Mutating a minibinder against a phosphoglycerate mutase protein

The target was a phosphoglycerate mutase protein from Alphaproteobacteria, or possibly one domain of it. Its binding site lay mostly on helices and loops, and mixed charged, polar and hydrophobic side chains.

The target sequence: MIYLLRHGETVWNTLGRFQGQKDSPLTTQGIEQADFVAEVLHCELAGDLRSFEMQVSPLGRTRETACRVQRLLPLVSTEDARLMEVTVGSWDGMTKFEIEAEYPGALQGSDIFNWYFKSPDGESFEDACDRAKAWLTRVQRPTVAISHGLFGRIMRGVYAGLSKREMLELPVPQDGLYRLHEGEISYIDG

The starting design, a 64-residue minibinder: RRRFRYYFVSPDGRRFEIRDQRDFFRLMDALGEDYLFDISVNFHDRGMSVAEFDALLDAYRASR

The predicted pose of the binder on its target:
Amino acid sequence: MIYLLRHGETVWNTLGRFQGQKDSPLTTQGIEQADFVAEVLHCELAGDLRSFEMQVSPLGRTRETACRVQRLLPLVSTEDARLMEVTVGSWDGMTKFEIEAEYPGALQGSDIFNWYFKSPDGESFEDACDRAKAWLTRVQRPTVAISHGLFGRIMRGVYAGLSKREMLELPVPQDGLYRLHEGEISYIDG
Amino acid sequence: RRRFRYYFVSPDGRRFEIRDQRDFFRLMDALGEDYLFDISVNFHDRGMSVAEFDALLDAYRASR
């Protein structure tokens, strides 16, 4: 059983910057989101807390979110680089407008689902899927995982056997969590 | 506190915070549909589903 969380809102989220493997701090709302999701998770785990561990992406925003969760849920926690956001390479931290200005034509023919993978030095879709599979096969006990938006879609899609298009269309809310259990995915928001 | 909260920053630096459908209508009235693709990408990255965005857009177009 896996509970998958996205980090709370960050400053760069409010600026339209795709963070990739760079970082910005949680906003006040991001902290509130993390605290709320911790409460939802607490209710989910109430009678079973000691069977769970927490695994956290090592990026600052996911560490900050994990700190908020641990204030309510004192889980044994480790970091795992396999949970990091997809990097878009040299485009990490840029807005789409900045990418278009710096790299004219690079986003031509892209759509809202595939533009992330147009970067010439970013992580491929296939490598991101492989990373998700590698992490999923290593889960040996009930786990709370704190990860990111785009990688969270890929993780859920790999778990459920979705096509590339189906997984990239998945929502990535910051005010709830996903339960992955026995081949099924449920959204839980309290 | 769960909130419907999204953001858009136009290329000329105008900042929009979208907390409800009314704010979305103001964004669309201010910018027209020239940035619709970029708005949809930003909202999707912030966690809005395709279906939710399409519903907002449909509501806007129906109200005009």

All structures and binding outcomes here were computed, not measured. A script chose the binder mutations, and each variant was built on and compared with the best design so far, called the template.

The first variant, carrying P11R and V41L, was predicted to outperform the starting design in binding the target. In a binder loop, R11 lay against target F97, as the proline had. On the binder's second helix, L41 kept the valine's partners, target K96, I112 and W115. Longer side chains may have filled these spots better, though neither mutation was tested alone. Elsewhere, binder R2 gained a salt bridge to target D175, while binder Y7 and H44 lost hydrogen bonds. This variant became the template.

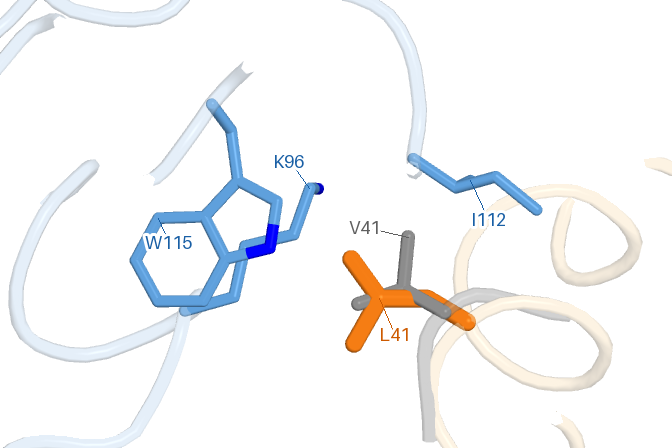
V41L beside target K96, I112 and W115, with the old side chain gray, the new one orange and target residues blue. Throughout, dashed lines are the polar contacts of just the one model drawn; the text counts only contacts that most of the models share.

With V9L and L41V, predicted recognition of the target deteriorated sharply. On the binder's first strand, L9 still touched target L15, while the restored valine at 41 held on to target I112 and W115 but lost K96. Shortening that side chain may have loosened the fit, although these modest contact changes hardly explained so large a drop.

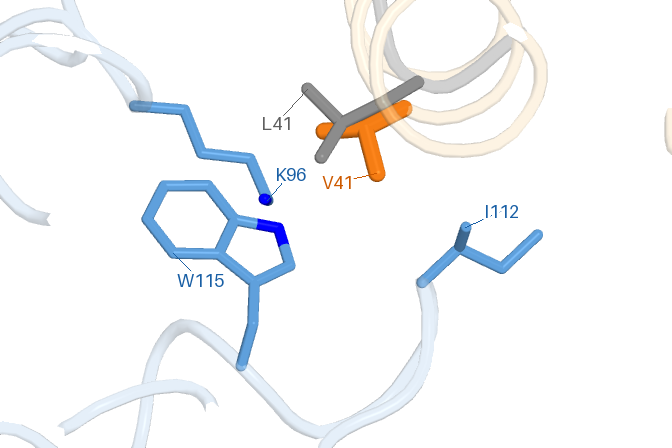
L41V with target K96, I112 and W115.

The R15A and R46E variant was modelled to associate far less readily than the template, and it could not be placed reliably on the target. Binder R15, on the second strand, had only grazed target T14 and L15. Binder R46, on the second helix, had formed a salt bridge with target E9 and a hydrogen bond with Q174. A glutamate there would put negative charge beside E9, a plausible source of repulsion.

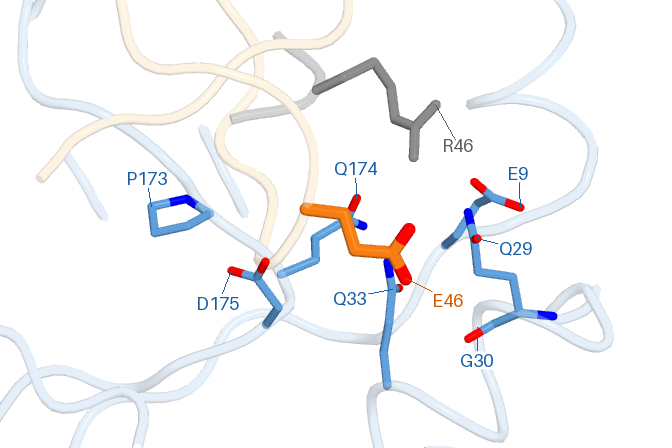
R46E laid onto the earlier design's pose, near target E9, Q174 and D175.

When H44E and S49F were introduced, the predicted complex was much weaker, with no dependable binding pose. In the template, the ring of binder H44 had rested on target I112 and F113, a hydrophobic surface poorly suited to a carboxylate. Binder S49, in the loop after the second helix, had just brushed target P171, and phenylalanine may have been too bulky there.

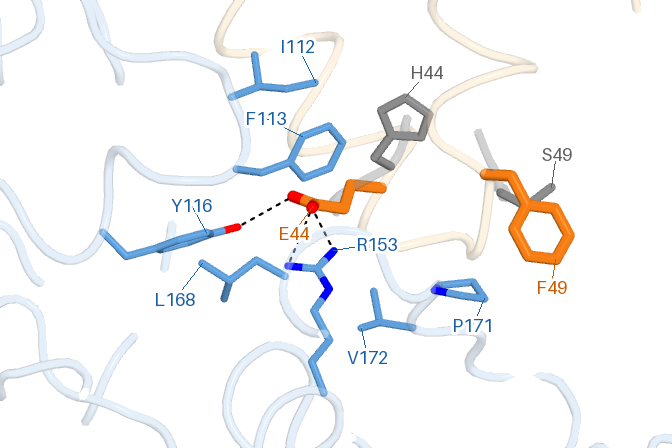
H44E and S49F among target I112, F113, R153 and P171.

With the template as the baseline, R11E and F37L greatly lowered predicted affinity. Binder E11 still met target F97, despite the reversed charge. The clearer change was on the second helix, where F37 had lain across target K96, D111 and I112, while L37 made only glancing contact with S110 and I112. Leucine probably could not cover the surface that the flat aromatic ring had.

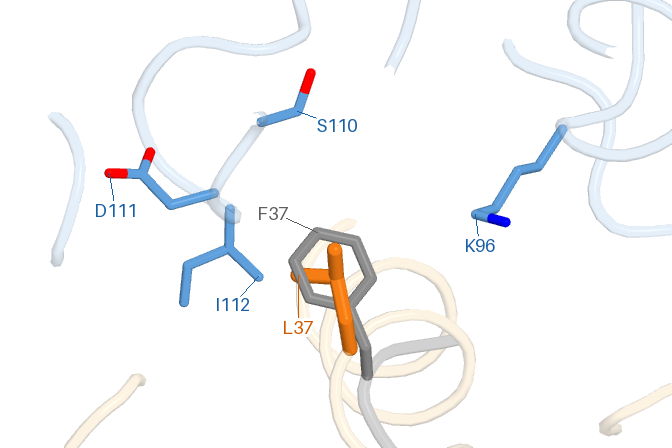
F37L with target K96, S110, D111 and I112.

A binder carrying R11Y and R46A was predicted to underperform the template. Y11 kept the contact with target F97, but alanine at 46 gave up the arginine's packing on target E9 and N13, along with its salt bridge and hydrogen bond. Binder F8 also left target F97. New contacts from binder F4 to target Q29, Q33 and D175 evidently did not make up the difference.

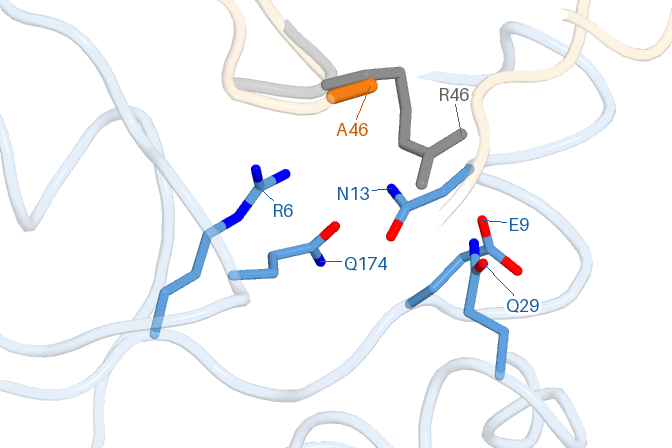
R46A near target R6, E9, N13 and Q174.

Making D38S and S40D was expected to impair recognition severely, and the binder's position became uncertain. Both sites were on its second helix. D38 had formed a salt bridge with target K96, which serine could not replace, and S40 had sat at the edge of target I112. Losing an ion pair while placing a charge beside a hydrophobic residue could have hurt on both fronts.

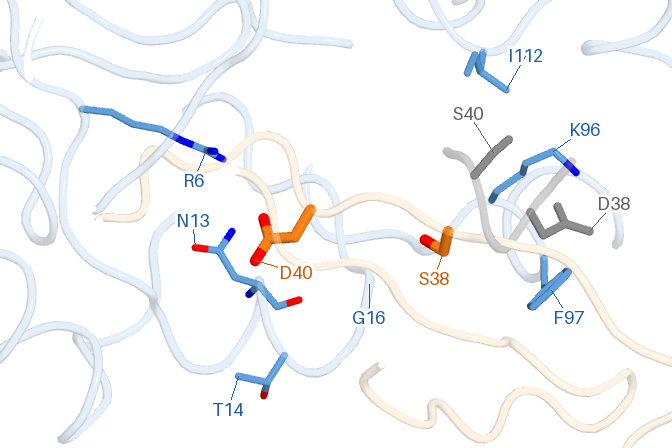
D38S and S40D laid onto the earlier design's pose, near target K96, F97 and I112.

The variant with R11P and R15L was modelled to associate much less readily, and no trustworthy pose emerged. It removed the binder arginines that lay against target F97 and skimmed target T14 and L15. Proline at 11 had been compatible with a pose in the starting design, so suspicion fell partly on R15L, though the faint contacts of binder R15 offered little explanation.

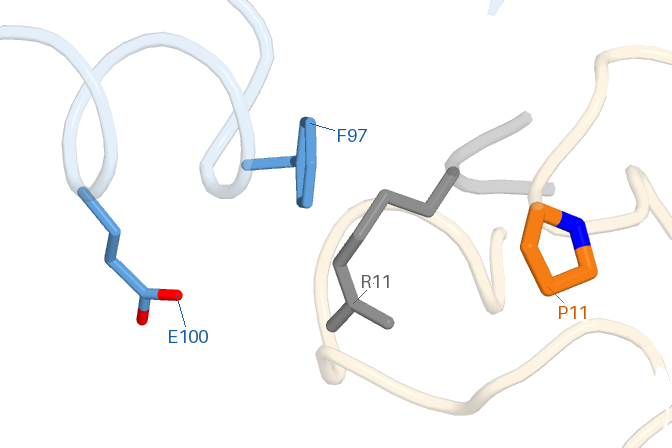
R11P beside target F97 and E100.

Once R15E and L41P were introduced, the computed complex was far weaker and its arrangement unresolved. Binder L41 had been nestled against target K96, I112 and W115. Proline lacks the backbone NH that a helix needs, so it may have distorted the helix as well as removing that packing. The charge reversal at binder position 15 could also have contributed.

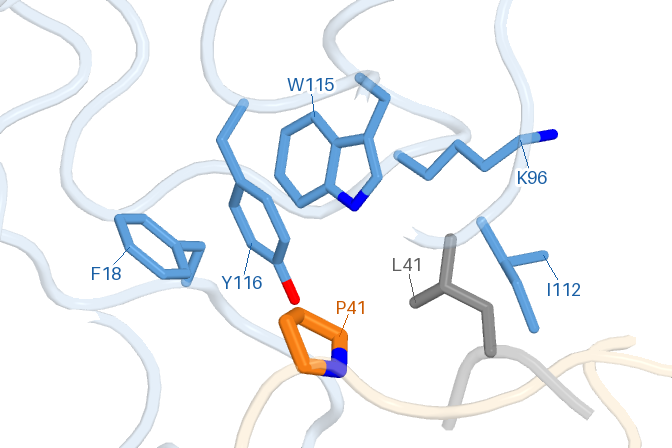
L41P laid onto the earlier design's pose, with target K96, I112 and W115.

Relative to the template, F37W and D45P cut predicted affinity steeply, leaving no convincing pose. Tryptophan may have been too large for the spot binder F37 occupied against target K96, D111 and I112. Binder D45 had hydrogen-bonded to target R6 through its backbone, and a proline could have disturbed that part of the second helix.

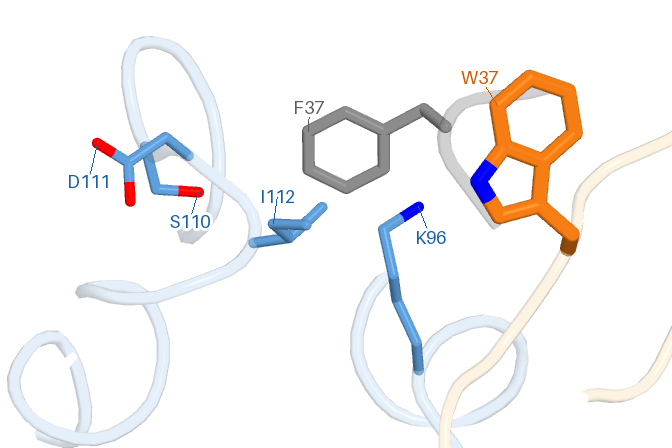
F37W laid onto the earlier design's pose, beside target K96, D111 and I112.

The binder bearing D38S and S49E was predicted to bind less well than the template. S38 still touched target F97 but lost the salt bridge to K96, while E49 settled against target P171. Binder R46 also lost its hydrogen bond to target Q174. This drop was milder than when D38S came with S40D, suggesting that S40D had added harm or that S49E offset some.

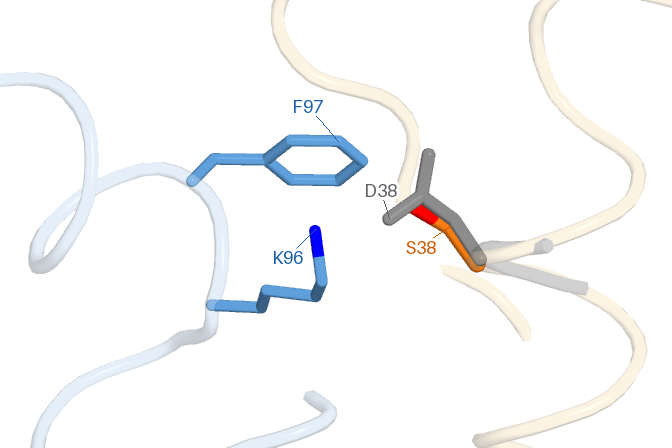
D38S next to target K96 and F97.

With Y7F and N42D, predicted recognition improved. On the binder's first strand, F7 lay against target E9 and T14 just as the tyrosine had, whose hydrogen bond to E9 was already absent in the template. On the second helix, N42 had scarcely reached target G16, whereas D42 formed a salt bridge with target K96, taking over from binder D38. Binder R5 also gained a salt bridge to target E9. An acid may have been better placed at 42 to meet the lysine, though the credit belonged to the pair. Both mutations entered the template.

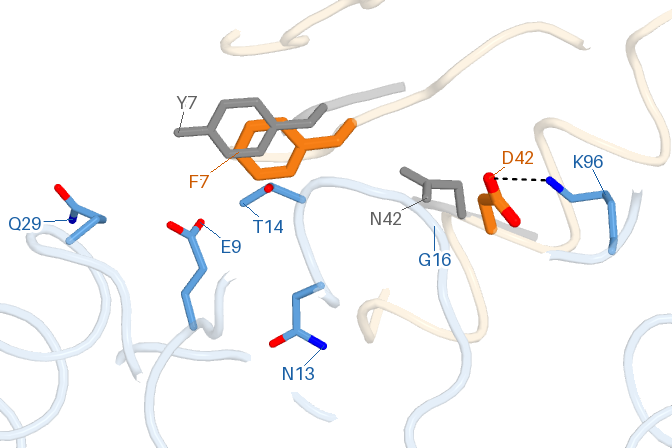
Y7F and N42D with target E9, T14, G16 and K96.

The F8W and L41Q variant was modelled to associate far less readily than this new template, with no reliable placement. Binder F8 had packed from the first strand onto target F97, and L41 onto target K96 and W115. The larger ring may have crowded F97, while glutamine brought a polar amide to a spot that seemed to suit hydrocarbon.

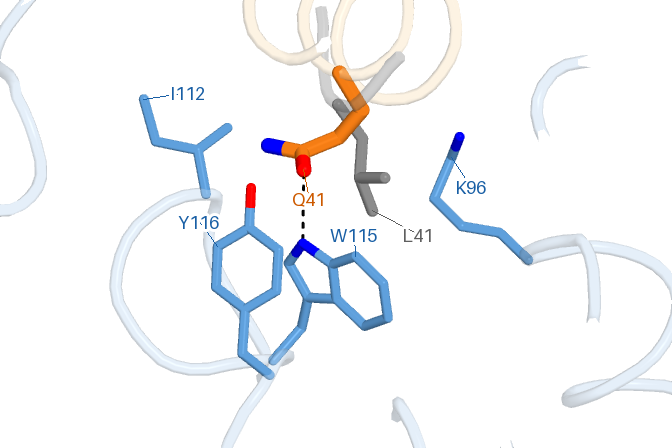
L41Q among target K96, I112, W115 and Y116.

When R5L and M48E were introduced, the predicted complex was much weaker and the pose uncertain. Binder R5, in the loop before the first strand, had touched target Q29 and paired with the charge of target E9, something leucine could not do. Binder M48, just past the second helix, had only skirted target R153. A glutamate near that arginine might have seemed attractive, but it did not rescue the variant.

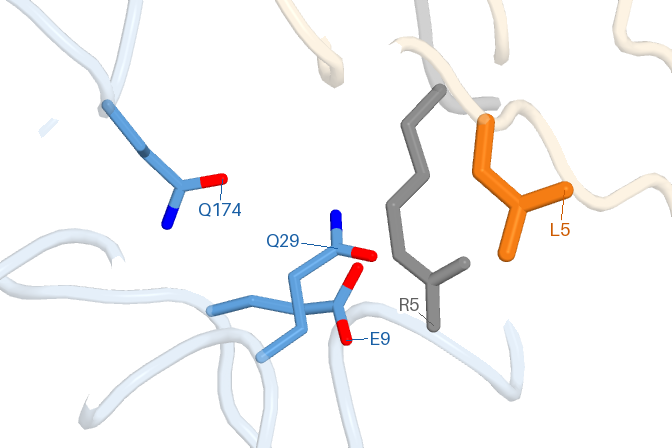
R5L near target E9, Q29 and Q174.

Against the template baseline, R2I and H44Y lowered predicted affinity. Near the binder's N-terminus, R2 had rested on target P173, whereas I2 found no lasting partner. Y44 packed on target I112 and F113 and kept a backbone hydrogen bond to R153, but lost the histidine's hydrogen bond to the backbone of target L168. Tyrosine thus seemed to supply the packing without the same polar fit. Binder R3 gained salt bridges to target D175 and D189, while R5 lost its own to E9.

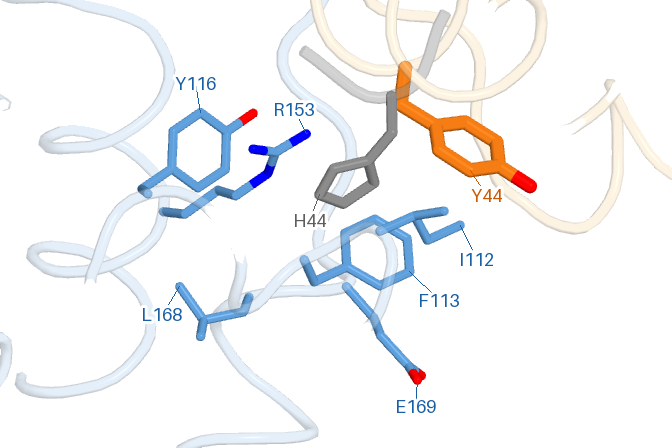
H44Y with target I112, F113, R153 and L168.

Carrying V9Q and L41V, the binder was predicted to fall short of the template. Binder V9 had packed on target L15, which the polar glutamine barely reached. V41 touched target K96, I112 and W115, so the contacts showed no obvious loss there. Poorer hydrophobic contact at 9 was a plausible cause, as was the loss of contacts from binder R2, R3 and R5.

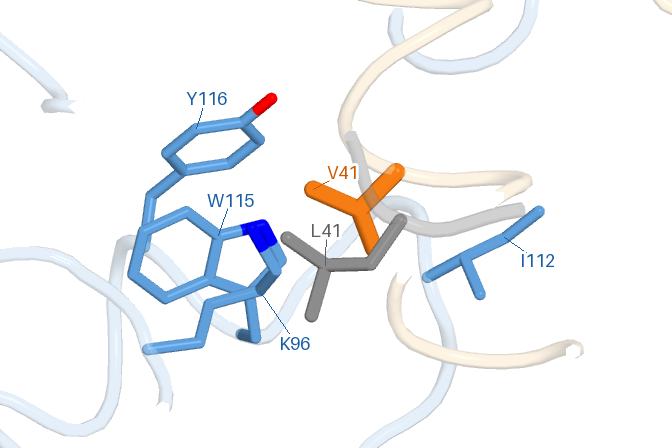
L41V with target K96, I112, W115 and Y116.

Making R46N and S49A was expected to improve recognition. Binder N46 kept a backbone hydrogen bond to target R6 but gave up the arginine's contacts with E9, N13 and Q174, while A49 touched target P171 as the serine had. The arginine had also been close to the positive charge of R6, so removing it may have relieved repulsion, and alanine may have suited the nonpolar proline. The salt bridge from 46 was apparently dispensable here, perhaps because binder R5 now paired with target E9. This variant became the template.

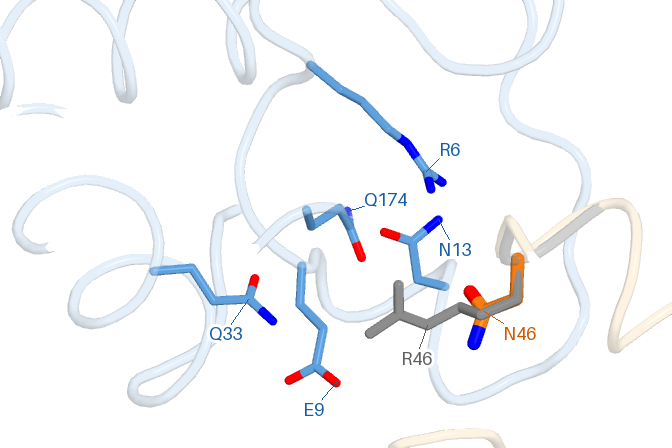
R46N near target R6, E9, N13 and Q174.

The variant with R3K and N46Y was modelled to associate more readily than the template. Binder K3 kept the arginine's backbone hydrogen bond to target D175. Y46 retained the backbone bond to target R6, packed on E9 and N13, and hydrogen-bonded to E9. Tyrosine seemed to recover much of the original arginine's reach without its charge, although R3K may have helped too. Both mutations were kept.

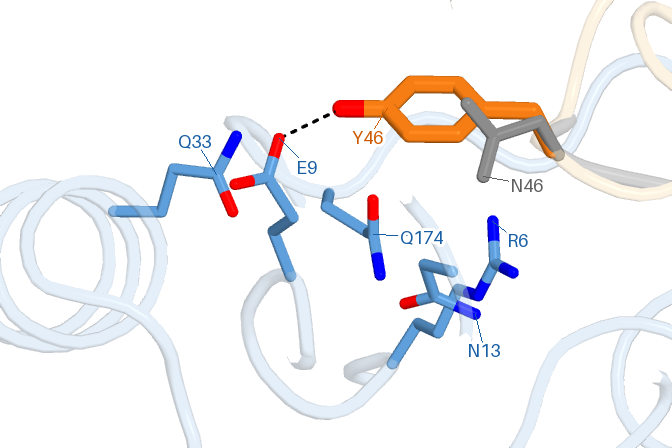
N46Y with target R6, E9, N13 and Q174.

That variant was the best overall, with a confidently modelled interface and far better predicted binding than the starting design. It differed from the start by R3K, Y7F, P11R, V41L, N42D, R46Y and S49A.

The final sequence: RRKFRYFFVSRDGRRFEIRDQRDFFRLMDALGEDYLFDISLDFHDYGMAVAEFDALLDAYRASR

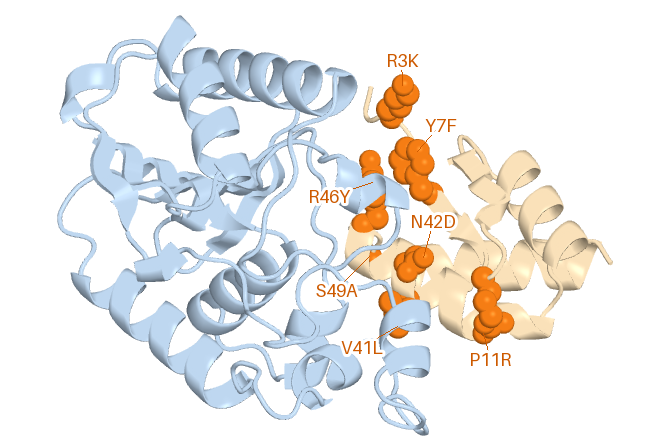
The whole final complex, with the target pale blue, the binder pale orange and the side chains that differ from the start as orange spheres.

Since mutations always came in pairs, preferences at single positions remained inferences. The predictions favored an interface centered on the binder's second helix: phenylalanine at 37 against target D111 and I112, leucine at 41 against W115 and K96, and an acid at 42 to pair with K96, with D38 retained nearby. They also favored histidine at 44, packing on target I112 and F113 while hydrogen-bonding to R153 and L168, a neutral hydrogen-bonding ring at 46 beside target E9 and R6, and a small residue at 49 against target P171.

Along the binder's first strand and flanking loops, they favored hydrophobic F7, F8 and V9 on target T14, F97 and L15 respectively, R11 beside F97, and arginines at 2 and 5 for target D175 and E9. They disfavored variants with prolines in the second helix, acids at binder positions 40, 44 or 46, a polar residue at 41, tryptophan at 8 or 37, or a replacement for binder R15.